Client: How does a small helical binder grip a surface that mixes greasy side chains, exposed backbone and charges? My target is a lysozyme inhibitor LprI family protein from Flavobacteriaceae, and I have a 79-residue minibinder.

Target: MKHTVVLLLFLIITLYSFGQEKRHSIDAENSKCLENAVPTTIGSIKCEQNALQAWKAALSEVIEQIKTETTLVNVALFENAQKNWETFHKSDIAFYVSYYRKNYQGGSLAMAAATSYEKRQLRERVLYLLDFYEELTEQ

Starting binder: MKNTKGMTKEELKAYLEEQIEILLKRMDELSEEYDKASEESPKLDEKARAKYDKEMDKLFDQIKALFELLAIIEEIINA

Structure prediction before any mutation:
């Protein structure tokens, strides 16, 4: 049991460390939220959920931006690739949610870990697409 | 469960936040109950584990649904 608590505390520390990486304004807002909410687990979950919603909006925005570049982008191929990524993303999240709920028996800490994972995977996709969009607009 | 009829959007937001906190606390309580039962009976049977997992899955889904409602309410408030 003490080993399980130490693992969960390490996971929470890792979550806060990722919230400090500042590659987007959402990262800065997330870091500020976590600084004000820590040390509570509930507060950290709220911060991660808010960041997740912001990344969802950012994803929609960058997708529409890429689709406007019709002279450079085969929009049909892009839409298909993005749809396949969304299918994968849902399956990936479902797996890790199942893993955290069954293996971290920590209640709200497992919820925090799962929420943070979902946020990080969505953030990674948005940043990837933003890098691609930057390449498009540099042409 | 409280009747939400007549609440302002700000009152509804606070109510949803309170419900989330109650359910998260329940998750922690359930986790501690299971940990204690496991320590007292290291060979806790599969039915007890399945029941615990089912309750945790339910709490997880309920909390996610409440966060989704809260996001909708916050969008309306900030519109």
């Amino acid at each position: 049991m003490k080993h399980t608590v130490v693992l969960l505390l390490f996971l929470i520390i890792t979550l806060y460390s990722f919230g400090q990486e500042k590659r987007h304004s959402i990262d800065a807002e997330n870091s500020k939220c976590l600084e004000n909410a820590v040390p509570t687990t509930i507060g950290s979950i709220k911060c991660e959920q808010n960041a997740l919603q912001a990344w969802k909006a950012a994803l929609s925005e960058v997708i529409e931006q890429i689709k406007t570049e019709t002279t450079l982008v085969n929009v049909a191929l892009f839409e298909n690739a993005q749809k396949n990524w969304e299918t994968f993303h849902k399956s990936d999240i479902a797996f890790y949610v199942s893993y955290y709920r069954k293996n971290y028996q920590g209640g709200s800490l497992a919820m925090a870990a799962a929420t943070s994972y979902e946020k990080r995977q969505l953030r990674e996709r948005v940043l990837y697409l933003l890098d691609f969009y930057e390449e498009l607009t540099e042409q | 469960m409280k009747n939400t009829k007549g609440m302002t959007k700000e009152e509804l937001k606070a109510y949803l936040e309170e419900q989330i906190e109650i359910l998260l606390k329940r998750m922690d309580e359930l986790s501690e109950e299971y940990d204690k039962a496991s320590e007292e009976s290291p060979k806790l049977d599969e039915k007890a584990r399945a029941k615990y997992d089912k309750e945790m899955d339910k709490l997880f889904d309920q909390i996610k649904a409440l966060f989704e409602l809260l996001a909708i309410i916050e969008e309306i408030i900030n519109a």

Consultant: Nonpolar patches need covering, while any polar group buried in the process needs a partner. Every structure here is modelled, so each effect on binding is a prediction. We compare each mutant with the parent, the best design so far.

Client: Binder E21 grazes target I42, and binder D53 grazes target K102. Is the binder worse after E21I with D53Y?

Consultant: No, predicted binding is about the same. I21 packs on target I42 and Y53 on target K102, but binder S31 leaves target G106. The parent stays.

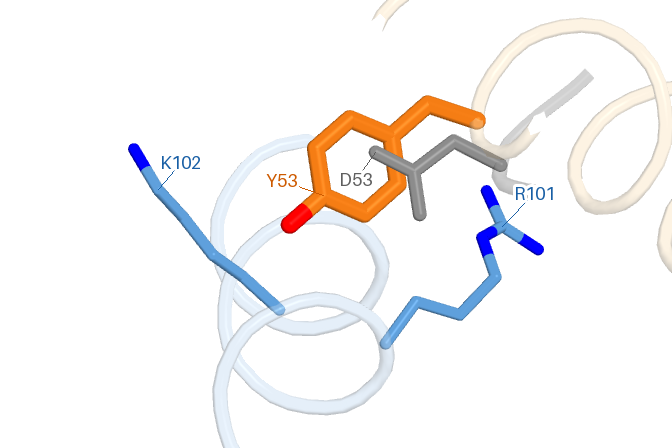
D53Y near target R101 and K102, with the old side chain gray, the new one orange and target residues blue. Throughout, dashed lines are the polar contacts of just the one model drawn; the text goes by what most predictions agree on, which may be fewer bonds.

Client: Binder M56, in helix 2, sits at the fringe of target R101 and G107. Briefly, M56Q and binding?

Consultant: It improves in the model, and this becomes the parent. Q56 rests on target G106 and hydrogen-bonds to the G107 backbone, while binder Y52 gains a bond to the target Q105 backbone. Exposed backbone probably suits an amide better than methionine.

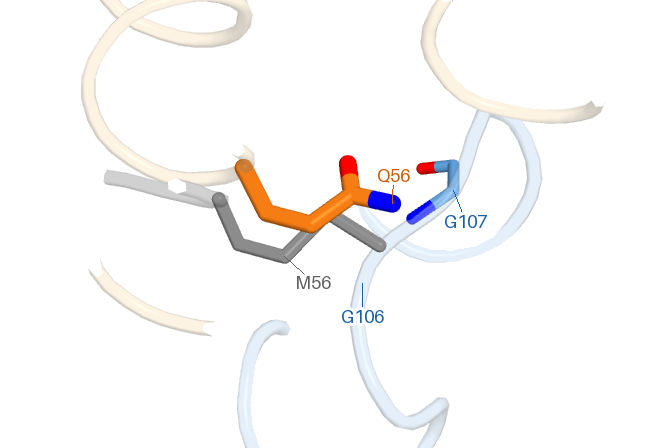
M56Q with target G106 and G107.

Client: In helix 1, binder E21 lies against target I42, and M27 against target G107. Would E21M with M27K compromise the hold?

Consultant: Yes, the prediction is weaker. M21 keeps that contact and K27 bonds to the target G106 backbone, but binder Q56 loses its bond to G107. The lysine may compete for the same stretch.

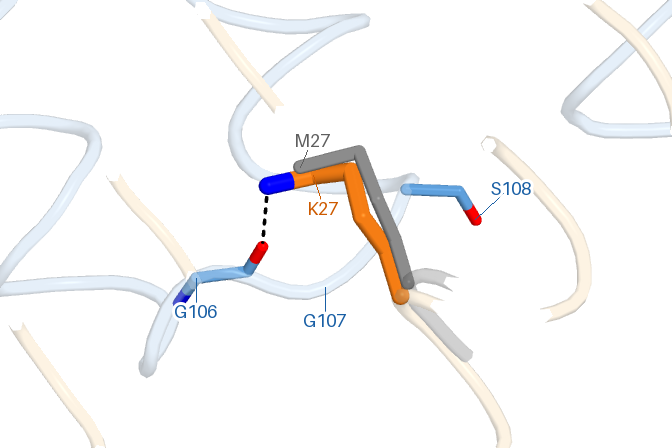
M27K with target G106, G107 and S108.

Client: Binder M27 and Q56 both meet target G107. Would M27L with Q56V leave binding unaffected?

Consultant: No, it is expected to drop. L27 still touches target G107, but V56 packs on target R101 instead. Valine's side chain cannot hydrogen-bond, a plausible cost, though the swaps are not separated.

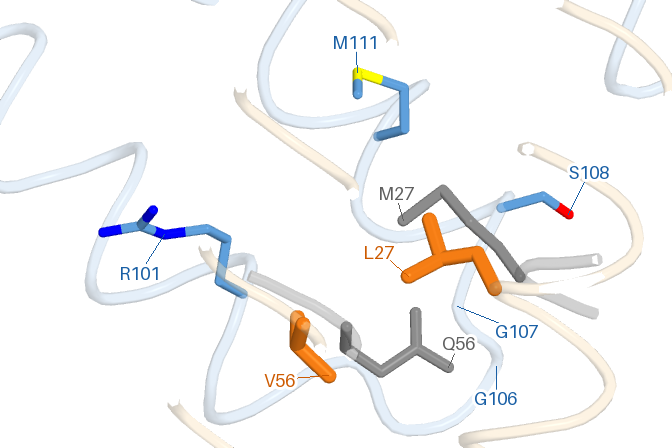
Q56V and M27L with target R101, G106, G107, S108 and M111.

Client: Binder E21 contacts target I42, and binder A71 contacts target Q53. How do E21D and A71M alter recognition?

Consultant: Predicted recognition worsens. D21 stays on target I42 and M71 spreads over target Q49, N50 and Q53, while binder K64 loses a hydrogen bond to Q49. Methionine may be a poor match for those amides.

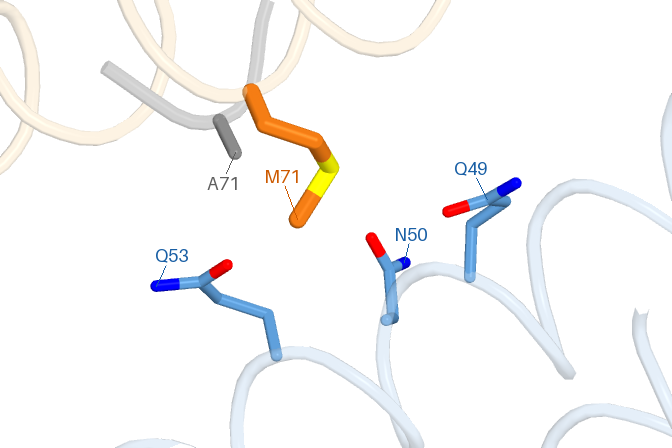
A71M with target Q49, N50 and Q53.

Client: Binder Y52 packs on target Q105 and bonds to its backbone. Is Y52Q a worse binder?

Consultant: Yes, in the model. Q52 hardly reaches Q105, and binder D61 loses its salt bridge to target R101. Binder S31 takes up a bond to the Q105 backbone, which apparently cannot replace the tyrosine.

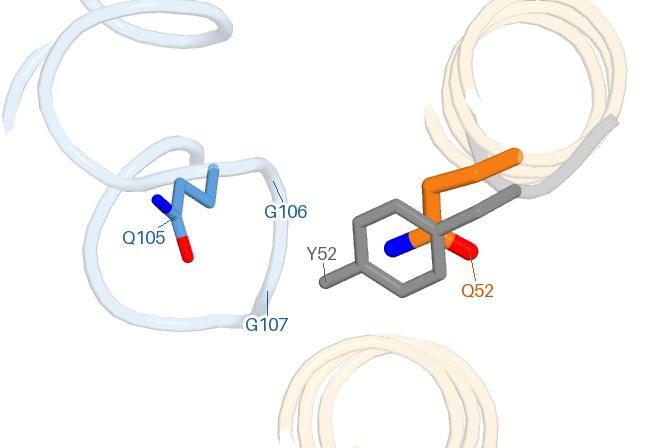
Y52Q with target Q105, G106 and G107.

Client: Binder L24 nestles among target I42, I45, S108 and M111, and binder K25 touches I42. Briefly, L24E with K25D?

Consultant: Predicted binding is greatly impaired, and no reliable bound arrangement emerges. Burying a carboxylate in that largely nonpolar patch is the likely trouble, though K25D may contribute.

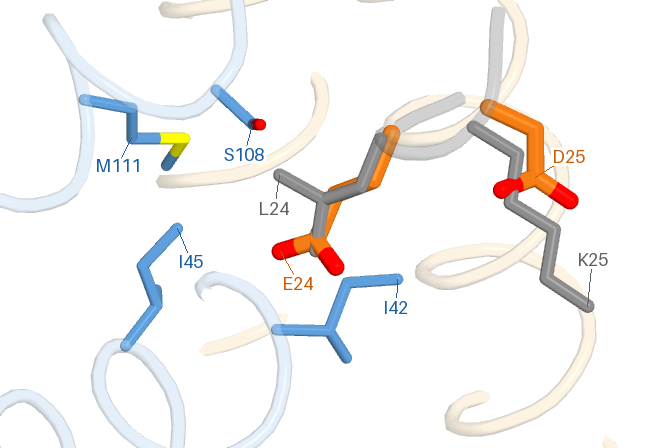
L24E and K25D with target I42, I45, S108 and M111.

Client: Binder D57 forms a salt bridge with target R101. Would D57W compromise the hold?

Consultant: Yes, a looser hold is predicted. W57 covers target V97 and R101, but the bridges from binder positions 57 and 61 vanish, as do Y52's contacts with target Q105. Bulk seems a poor trade for those polar links.

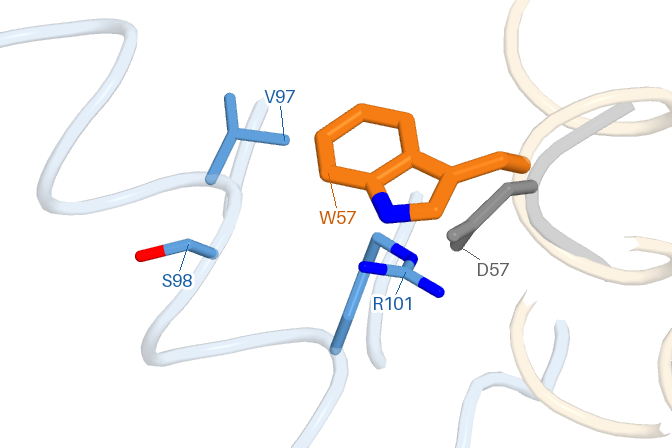
D57W with target V97, S98 and R101.

Client: Binder L24 occupies that nonpolar patch, and F67 lies across target I45, K46 and Q49. Would L24Y with F67L leave binding unaffected?

Consultant: No, computed binding falls. L67 keeps the same partners. Y24 hydrogen-bonds to target S108 but leaves I45 and M111, and binder D28 loses its bond to the S108 backbone. Tyrosine may fit poorly here.

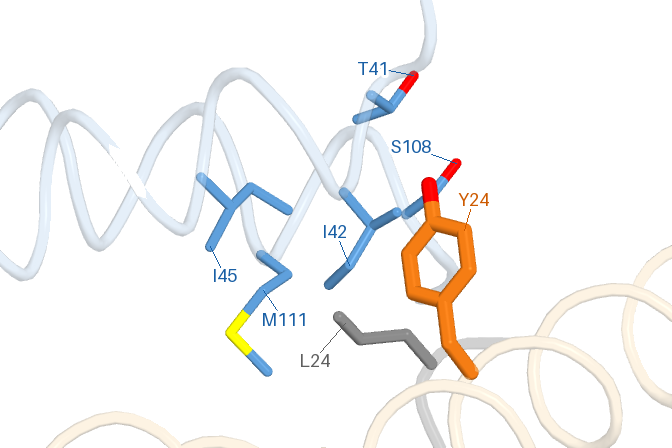
L24Y with target T41, I42, I45, S108 and M111.

Client: Binder S31 skims target Q105, and Q56 bonds to the target G107 backbone. How do S31G and Q56M alter recognition?

Consultant: It worsens in the model. G31 remains marginal, and M56 touches target G106 without the hydrogen bond. That fits the earlier preference for glutamine, although glycine could also loosen helix 1.

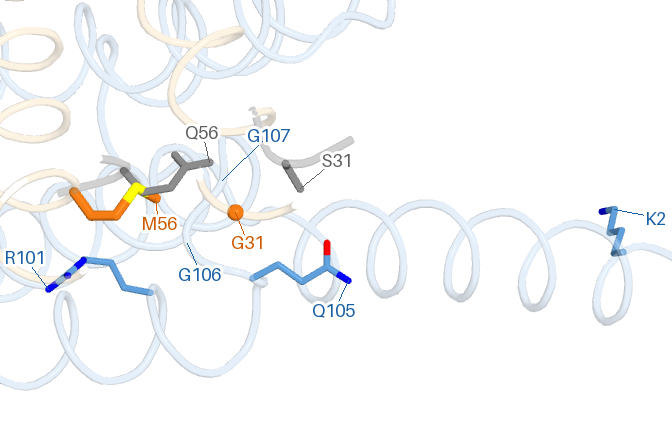
Q56M and S31G with target K2, R101, Q105, G106 and G107.

Client: Binder D35 only brushes target K2 and Q105. Is the binder worse after D35Q?

Consultant: No, it is predicted to bind about as well. Q35 has no lasting target contact, so the position looks peripheral. The parent is still the M56Q design.

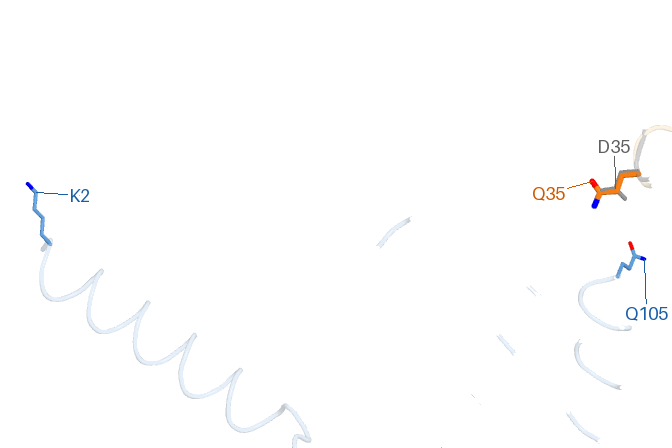
D35Q with target K2 and Q105.

Client: Binder M27 touches target G107, and F60 covers target V97, R101, M111 and A114. Briefly, M27N with F60L?

Consultant: They impair predicted binding. N27 bonds to the target G107 backbone, and L60 keeps only V97 and M111. The binder shifts, pulling its L24 off target I45 and M111, which may be part of the cost.

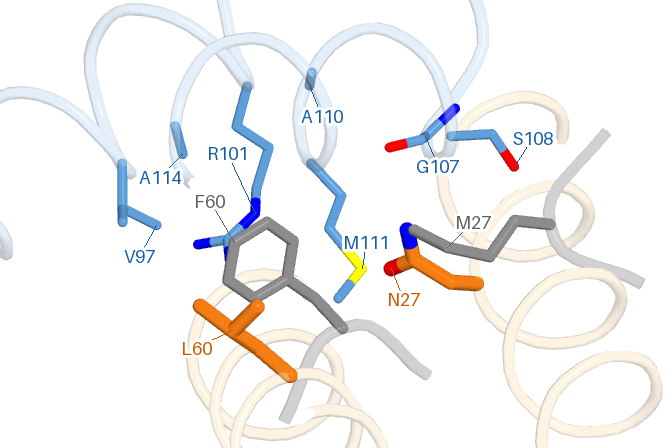
F60L and M27N with target V97, R101, G107, S108, A110, M111 and A114.

Client: Binder K25 touches target I42, and F60 has that broad footprint. Would K25R with F60K compromise the hold?

Consultant: Unlikely; the model has it tightening, and this is the new parent. R25 makes no stable contact, and K60 just grazes target R101 and M111. The binder resettles, putting its I20 on target I42, M27 on M111 and S31 on G106, while Y52 leaves target Q105. The new seating may explain the gain, but neither swap can be credited alone.

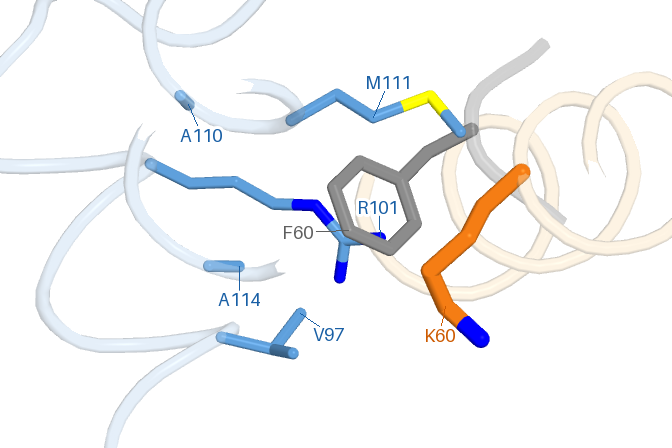
F60K with target V97, R101, A110, M111 and A114.

Client: Binder L24 now meets target I42, I45 and S108, and D57 bridges to target R101. Would L24I with D57N leave binding unaffected?

Consultant: Yes, essentially, as computed. I24 keeps only target I42, and N57 hydrogen-bonds to R101. Binder K60 and K64 settle on target M111, perhaps compensating. The parent stands.

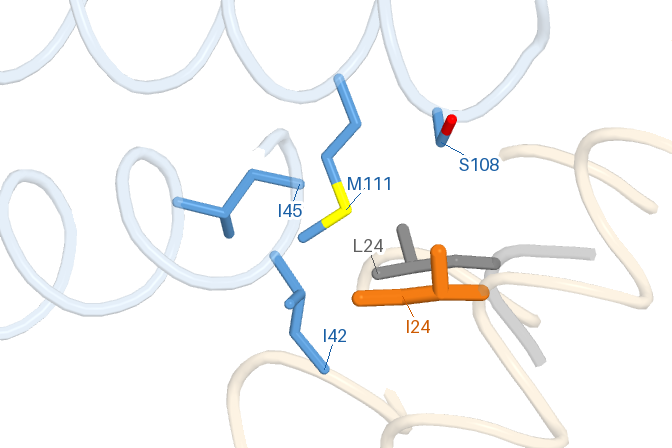
L24I with target I42, I45, S108 and M111.

Client: Binder D57 pairs with target R101, and K60 skirts R101 and M111. How do D57N and K60I alter recognition?

Consultant: Predicted recognition is far worse. N57 bonds to target R101 and I60 packs on M111, while binder K64 loses its bond to target Q49 and L70 leaves target K46. D57N was tolerated alongside L24I, so suspicion falls on isoleucine or the combination. The contacts hardly explain so large a drop.

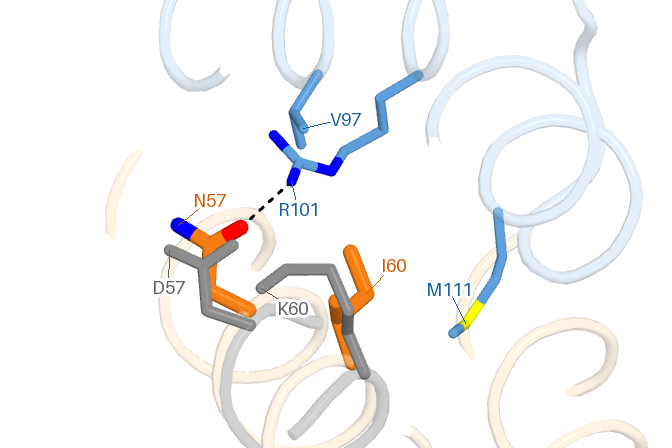
D57N and K60I with target V97, R101 and M111.

Client: Binder D53 now forms a salt bridge with target R101, and I63 rests on target M111. Is the binder worse after D53Q with I63F?

Consultant: Yes, much worse in the prediction, with no dependable placement on the target. Losing the charge pair or crowding M111 with a ring could each be responsible.

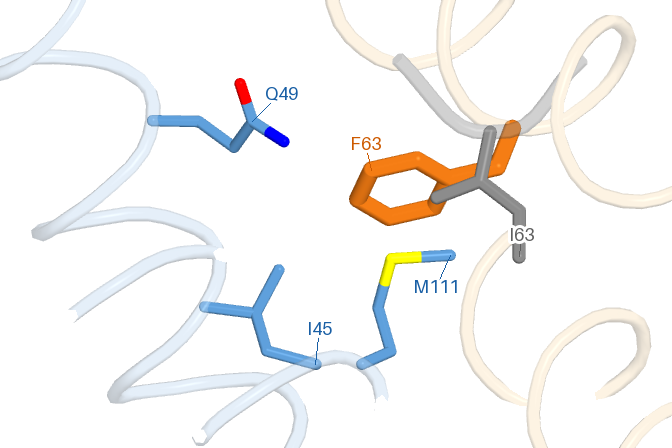
I63F with target I45, Q49 and M111.

Client: Binder E68 is just within reach of target Q49 and Q53. Briefly, E68N and binding?

Consultant: No real effect is predicted, so it is not kept. N68 hydrogen-bonds to target Q49 and touches Q53, but exposed amides probably gain little by exchanging water for each other.

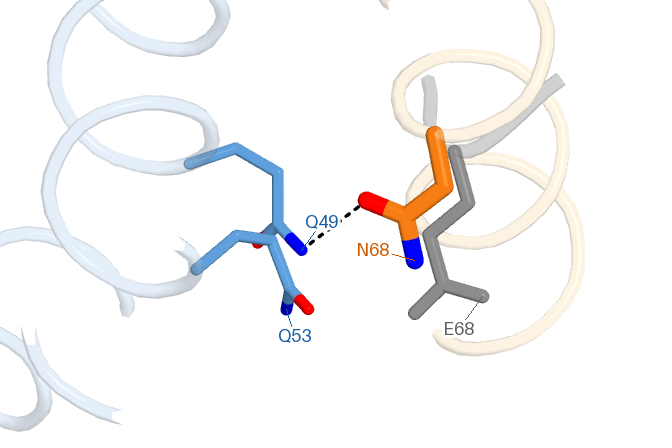
E68N with target Q49 and Q53.

Client: Binder E21 grazes target I42, and K60 grazes target R101 and M111. Would E21Q with K60E compromise the hold?

Consultant: Unlikely; it is expected to tighten, and this becomes the parent. Q21 packs on target I42, while E60 forms a salt bridge with R101 and lies against M111. Replacing a like charge with an opposite one is the plausible reason, although E21Q may help.

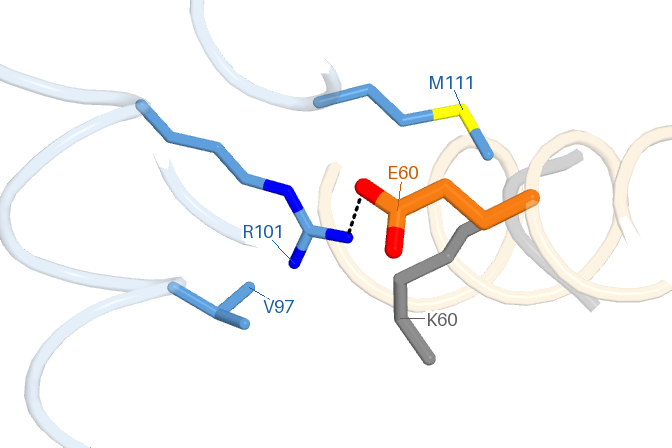
K60E with target V97, R101 and M111.

Client: Binder D53 bridges to target R101, and E68 skims target Q49 and Q53. Would D53G with E68D leave binding unaffected?

Consultant: No, modelled binding drops. D68 stays marginal, G53 offers target R101 only a backbone hydrogen bond, and binder D28 loses its bond to the target G107 backbone. The missing salt bridge and glycine's flexibility are reasonable suspects.

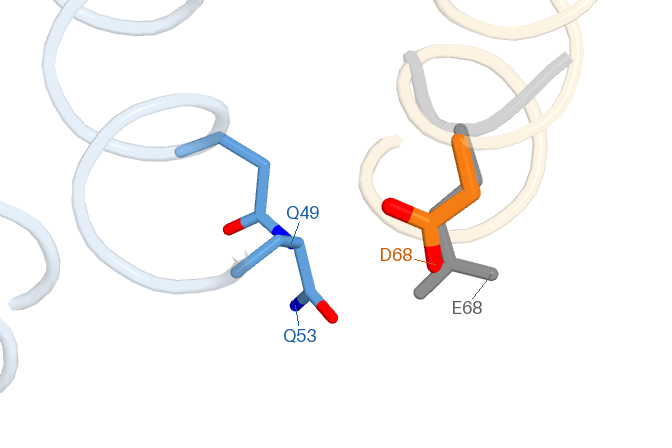
E68D with target Q49 and Q53.

Client: Which design comes out best?

Consultant: The one carrying E21Q, K25R, M56Q and F60E. Its modelled interface is confident, and its predicted binding is far better than the start's.

Final binder: MKNTKGMTKEELKAYLEEQIQILLRRMDELSEEYDKASEESPKLDEKARAKYDKEQDKLEDQIKALFELLAIIEEIINA

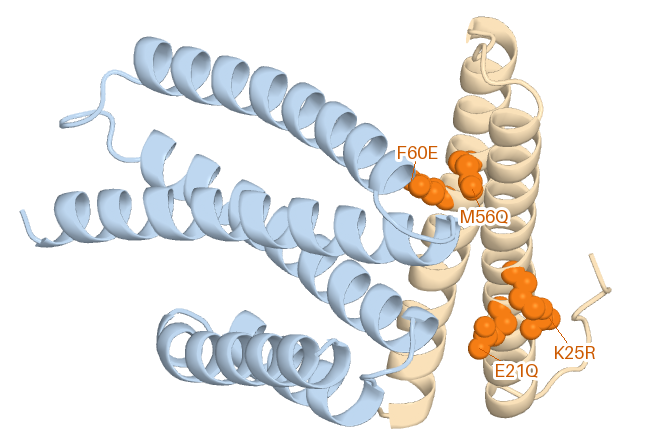
The final complex, with the target pale blue, the binder pale orange and side chains that differ from the start as orange spheres.

Client: So what does this target want?

Consultant: The predictions favor nonpolar binder residues over target I42, I45 and M111, supplied by I20, L24, M27, I63 and F67. They favor acids around target R101, at binder positions 53, 57 and 60, though asparagine at 57 can be tolerated. Binder D28 bonds to the backbone of target G107 and S108, and binder K64 and E74 pair with target E118 and K46. Glutamine is favored at binder 56, although it ends up packed on target R101 without its earlier backbone bond.

The predictions discourage tryptophan at binder 57 and glutamine at 52. From paired swaps, and so less firmly, they also discourage an acid or tyrosine at 24, isoleucine at 60, a ring at 63 and loss of the acid at 53 once it bridges to target R101. Extra contacts alone do not ensure better predicted binding.